# Mutating an antibody Fv against a salmonid CARD domain-containing protein

A leucine in a short loop between helices lay at the heart of the site on the target, a CARD domain-containing protein from Salmonidae. Around it were a largely nonpolar helical face and an acidic stretch.

Target sequence: MKRLSCVSTPSSVPHPANTSIPTGQGFINKHRMDLEMRLGLLQPILMCLHHQRVLKDQEREEVVSQPTKTKQIQTLLDMVVKKGARAQDHFYRALKEADPYLVEDLEEKTSCPEQAGV

Starting antibody Fv: VH: EVQLVESGGDLVKPGGSLKLSCAASGFTFIDYFMSWVRQTPDKRLEWVATIYGNGINTYYPDTVKGRFTISRDNAKNTLYLQMSSLKSEDTAMYYCTRGNDSPEDFLLALDYWGQGTSVTVSS VL: NIMMTQSPSSLAVSAGEKVTMNCKSSQSVLFKMIKIDYLAWYQQKPGQSPKLLIYWASKRYSGVPDRFTGSGSGTDFTLTISSVQTEDLAVYYCHQSKLISRMTFGGGTKLEIK

Structures and outcomes alike were computed, and none had experimental support. Binder residues carry H: or L: for the heavy or light chain, and target residues have no prefix. Numbering is sequential along each chain and follows no antibody scheme. Each round mutated the current lead, initially the starting design.

## Round 1: L:M33T/L:I100R

With L:M33T/L:I100R present, the binder's hold on the target was predicted to loosen greatly. L:Met33 in CDR-L1 had rested against Cys48, Arg93 and Ala94, and L:Ile100 in CDR-L3 against the loop leucine, Leu41. The mutant could not be placed reliably on the target. Shortening the methionine or putting a charge beside the leucine might have been responsible, but the effects could not be separated. The starting design remained the lead.

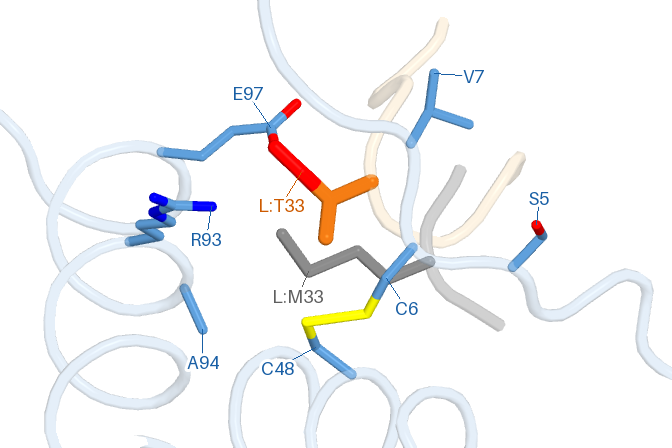
L:M33T near Cys48, Arg93, Ala94 and Glu97, with the old side chain gray, the new one orange and target residues blue. Only one of the repeated predictions is pictured each time, with dashes for its possible hydrogen bonds; only those that persist from model to model count as bonds in the text.

## Round 2: L:I34K/L:R102G

The predictions marked L:I34K/L:R102G as probably a worse binder. L:Ile34 in CDR-L1 had covered Met47 and Cys48, whereas L:Arg102 in CDR-L3 only grazed Tyr101. No dependable model of the complex emerged. Lysine plausibly suited the nonpolar, sulfur-containing patch poorly, although glycine could also have made CDR-L3 too flexible. Both mutations were discarded.

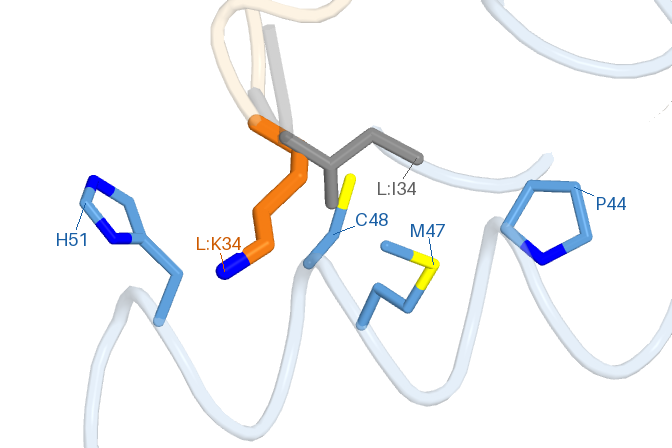
L:I34K beside Pro44, Met47, Cys48 and His51.

## Round 3: L:Y38F/L:L99S

Predicted binding after L:Y38F/L:L99S remained comparable. L:Tyr38 in CDR-L1 had brushed Pro44, and phenylalanine made no persistent contact. In CDR-L3, serine gave up the packing of L:Leu99 on Pro100 for a faint contact with Tyr101, while L:Lys98 left Glu97. These lost contacts appeared to contribute little, and the lead was unchanged.

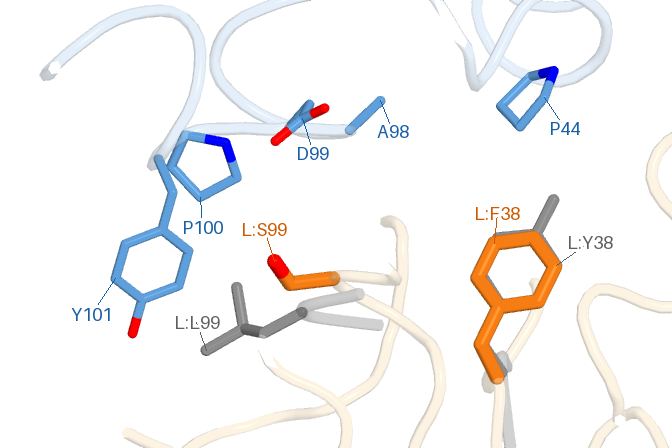
L:Y38F/L:L99S with Pro44, Pro100 and Tyr101.

## Round 4: H:D101N/L:K32R

With H:D101N/L:K32R in place, the binder's grip was expected to stay about the same. In CDR-H3, the salt bridge from H:Asp101 to Lys69 gave way to a hydrogen bond from the asparagine's backbone to Gln43, perhaps an even exchange. L:Arg32 in CDR-L1 bonded to Glu97 through its own backbone, just as lysine had. Neither mutation was retained.

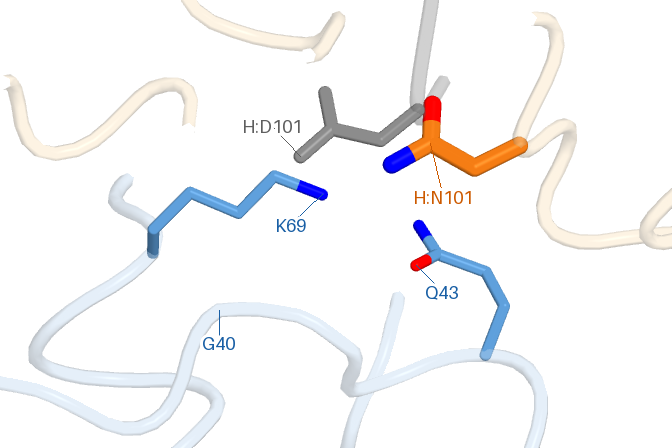
H:D101N among Gly40, Gln43 and Lys69.

## Round 5: H:N57T

H:N57T was assessed as probably a far better binder. In CDR-H2, threonine kept the asparagine's hydrogen bond to the Arg38 backbone, though not its packing on that residue. Nearby, H:Asn54 gained a bond to the same backbone, and H:Phe33 settled against Leu41, while L:Lys98 lost contact with Glu97. The compact, β-branched threonine may have steadied CDR-H2 and let its neighbours sit closer to the target loop. This design became the current lead.

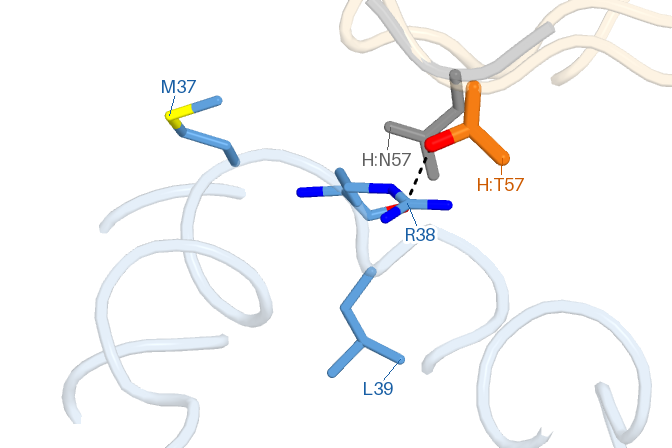
H:N57T beside Met37, Arg38 and Leu39.

## Round 6: L:M33Q/L:Y38F

Modelled binding improved after L:M33Q/L:Y38F. In the current lead, L:Met33 had touched Cys48, Gln52, Arg93 and Ala94, with its backbone bonded to Glu97. Glutamine stayed against Cys48 and used its side chain to hydrogen-bond to Glu97 and the Arg93 backbone. An amide with roughly methionine's reach plausibly suited this partly polar surface. L:Phe38 again lacked the tyrosine's slight contact with Pro44. Neither mutation was tested alone, and both passed into the new lead.

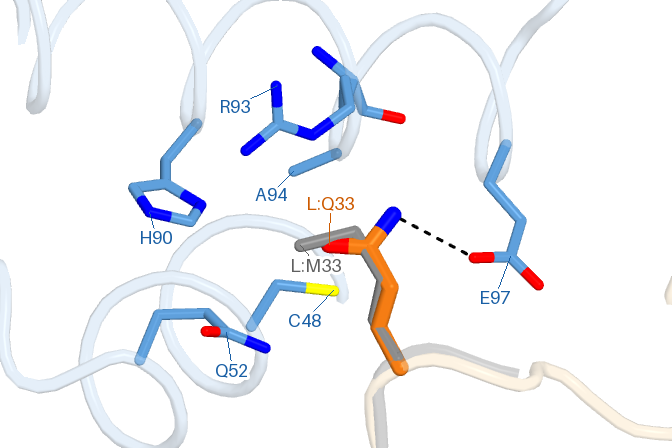
L:M33Q with Cys48, Gln52, Arg93, Ala94 and Glu97.

## Round 7: H:Y59W/L:K32E/L:K98R

Given H:Y59W/L:K32E/L:K98R, the hold on the target was predicted to loosen. H:Tyr59 in CDR-H2 had leaned on Asp99 and hydrogen-bonded to it, but tryptophan scarcely reached it. L:Glu32 preserved the backbone bond to Glu97. In CDR-L3, L:Arg98 kept lysine's packing on Glu97 and added a salt bridge and a bond to its backbone, while L:Gln33 also engaged that glutamate more fully. Losing the tyrosine hydroxyl was one possible cause of the decline. The combination was dropped.

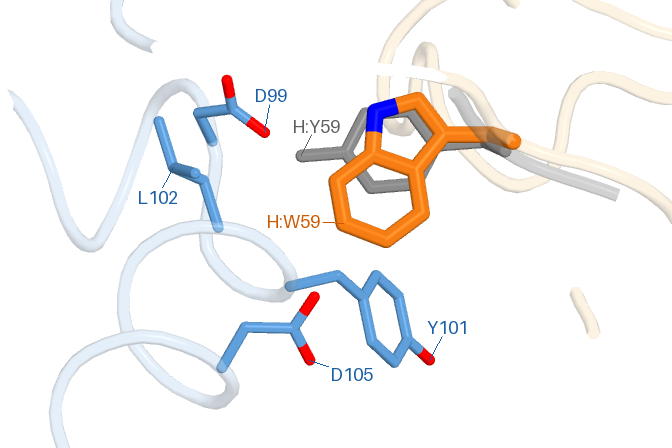
H:Y59W near Asp99, Tyr101, Leu102 and Asp105.

## Round 8: H:Y59W

On its own, H:Y59W was predicted to make a worse binder. The indole lay against Tyr101, Leu102 and Asp105, abandoning the tyrosine's bond to Asp99. H:Leu108 also left Leu41, although L:Gln33 gained a backbone bond to Glu97. In this background, the broader aromatic contact apparently did not repay the losses, and the current lead stood.

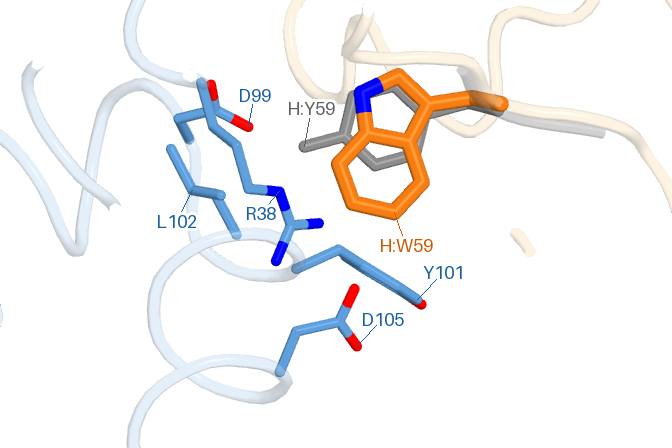
H:Y59W with Arg38, Asp99, Tyr101, Leu102 and Asp105.

## Round 9: L:K98R/L:I100V

Computed binding remained comparable after L:K98R/L:I100V. Arginine again paired with Glu97 and bonded to its backbone, and L:Gln33 gained contacts there. Valine, one carbon smaller than isoleucine, still met Leu41, but H:Leu108 no longer did. Gains and losses may have balanced, and the pair was not adopted.

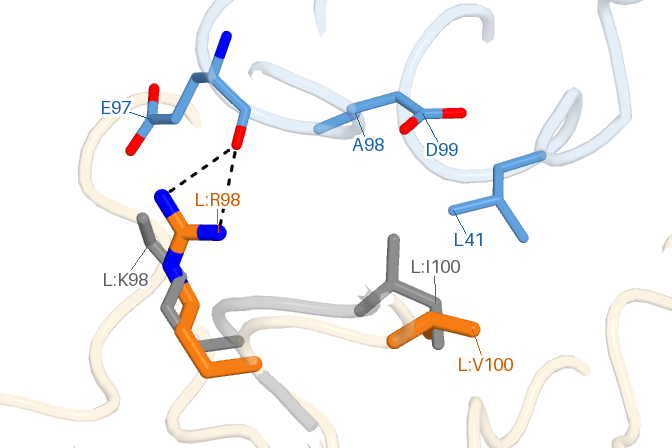
L:K98R/L:I100V with Leu41, Glu97, Ala98 and Asp99.

## Round 10: L:K32E

With L:K32E alone, the binder was expected to hold about as firmly as before. The bond from this residue's backbone to Glu97 survived the charge reversal, and L:Gln33 added a similar one. Lysine, arginine and glutamate all preserved that main-chain contact, suggesting that side-chain charge mattered little here. The current lead kept lysine.

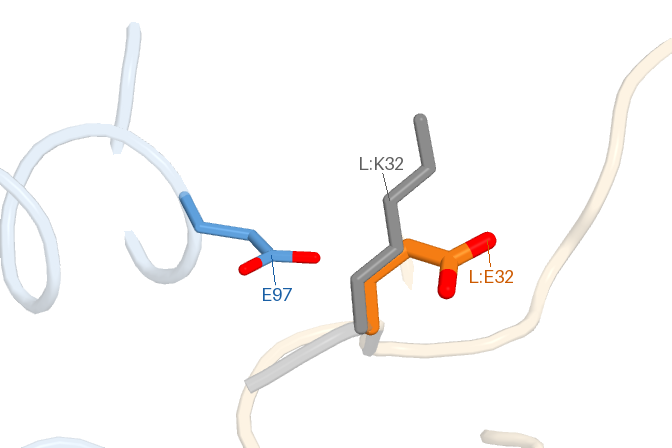
L:K32E beside Glu97.

## Round 11: L:K98R

The predictions classed L:K98R as probably a neutral change. Where lysine had simply rested on Glu97, arginine again added its salt bridge and hydrogen bond, and L:Gln33 made further contacts with that residue. However, L:Leu99 lost its packing on Pro100. That loss, or the cost of stripping water from the charges, may have offset the gains. The lead did not change.

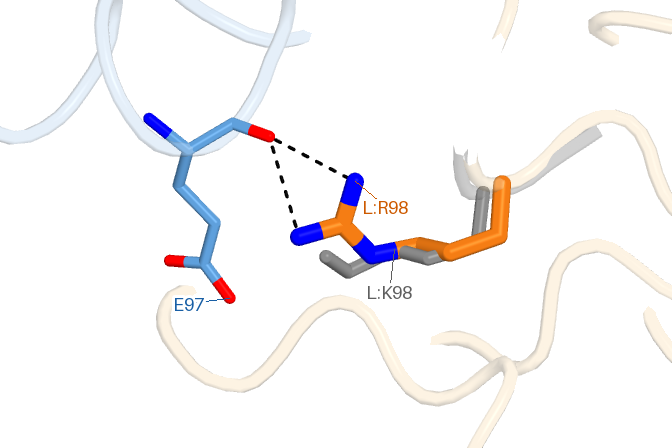
L:K98R beside Glu97.

## Round 12: H:Y59W/L:K98R/L:I100V

Predicted binding improved after H:Y59W/L:K98R/L:I100V. Tryptophan exchanged the Asp99 bond for packing on Tyr101 and Leu102, arginine paired with Glu97, and valine remained on Leu41. Elsewhere, H:Ile30 met Thr68 and bonded through its backbone to Lys69, which lost its links to H:Asp31 and H:Asp101. H:Asn54 also gained a bond to the Leu39 backbone.

Tryptophan alone had been unfavourable and the light-chain pair neutral, so the benefit belonged to the combination. A small resettling of the heavy chain was plausible, but the contacts did not explain the interdependence. All three mutations entered the new lead.

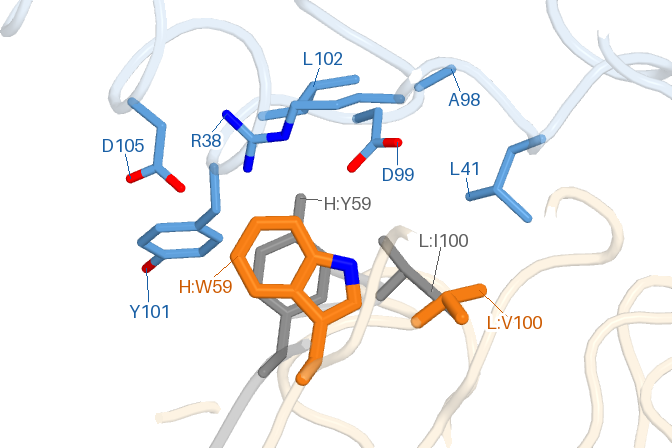
H:Y59W/L:I100V with Leu41, Asp99, Tyr101 and Leu102.

## Round 13: H:D101T

With H:D101T present, the modelled hold on the target loosened. In the current lead, H:Asp101 had nestled against Leu41 and Gln43 and hydrogen-bonded to the backbones of Leu42 and Gln43. Threonine only skimmed Leu41 and Gln43, and the newly gained contacts of H:Ile30 and H:Asn54 disappeared. Since asparagine had been tolerated in an earlier background, shape and hydrogen-bonding reach probably mattered more than charge. Aspartate was retained.

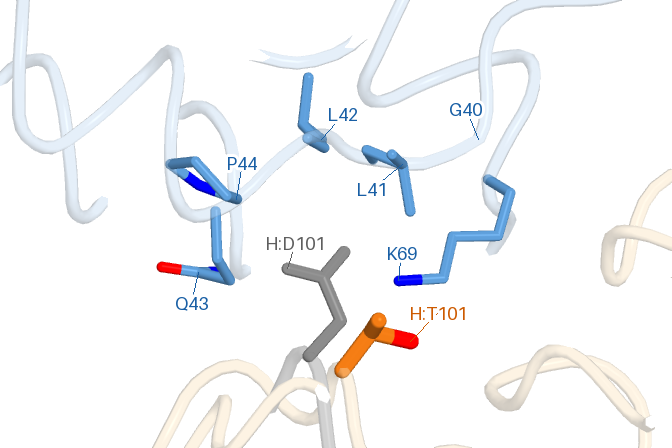
H:D101T near Leu41, Leu42, Gln43 and Lys69.

## Round 14: H:Y52V/H:N54Y/L:F31I

H:Y52V/H:N54Y/L:F31I was predicted to give a far worse binder. In CDR-H2, H:Tyr52 had covered Gly40, Leu41 and Asp99 and hydrogen-bonded to the last, whereas valine reached only Gly40. Replacing H:Asn54 with tyrosine removed its bonds to the backbone from Met37 to Leu39, and the ring lay against Lys69, Thr70 and Ile73. In CDR-L1, L:Phe31 had spanned Pro44, Cys48, Glu97 and Ala98, but isoleucine merely grazed Glu97.

The binder shifted, parting H:Ile30 from Thr68 and Lys69, and H:Trp59 from Tyr101. Any of the mutations could have contributed, and none was kept.

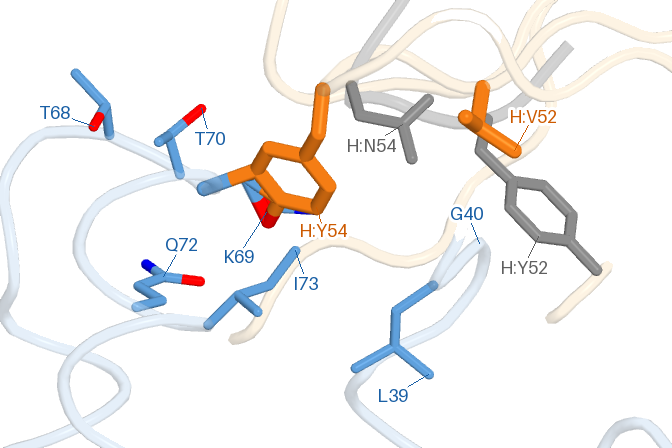
H:Y52V/H:N54Y with Leu39, Gly40, Lys69, Thr70 and Ile73.

## H:N57T/H:Y59W/L:M33Q/L:Y38F/L:K98R/L:I100V

The round 12 design was the best overall, with a confidently modelled interface and far better predicted binding than the starting Fv.

Final sequence: VH: EVQLVESGGDLVKPGGSLKLSCAASGFTFIDYFMSWVRQTPDKRLEWVATIYGNGITTWYPDTVKGRFTISRDNAKNTLYLQMSSLKSEDTAMYYCTRGNDSPEDFLLALDYWGQGTSVTVSS VL: NIMMTQSPSSLAVSAGEKVTMNCKSSQSVLFKQIKIDFLAWYQQKPGQSPKLLIYWASKRYSGVPDRFTGSGSGTDFTLTISSVQTEDLAVYYCHQSRLVSRMTFGGGTKLEIK

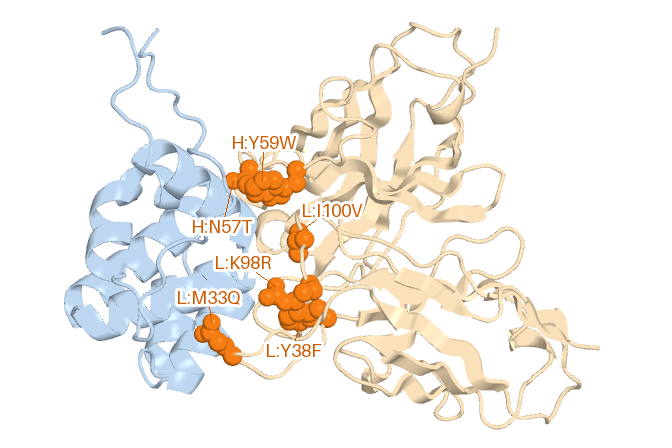
The whole final complex, with the target pale blue, the binder pale orange and side chains that differ from the start as orange spheres.

The predictions favoured a binder that surrounded Leu41 with aromatic and aliphatic side chains, here H:Phe33, H:Tyr52 and L:Val100. They also favoured short polar residues, H:Asn54, H:Thr57 and H:Asp101, bonded to the target backbone on either side of that leucine. Threonine at H:57 was the clearest individual gain.

On the face formed by Pro44, Met47 and Cys48, the preferred models placed nonpolar residues: L:Phe31, L:Ile34 and H:Phe106. At its polar edge, the long amide of L:Gln33 reached Arg93 and Glu97. Tryptophan at H:59, lying on Tyr101 and Leu102, helped only in the company of L:Arg98 and L:Val100, and a salt bridge to Glu97 brought no predicted gain by itself.

The predictions disfavoured tryptophan alone at H:59 and threonine at H:101. Less certainly, because these mutations came in groups, they argued against positive charges at L:34 and L:100, a short side chain at L:33, bulk at H:54, and removing the aromatic rings at H:52 and L:31.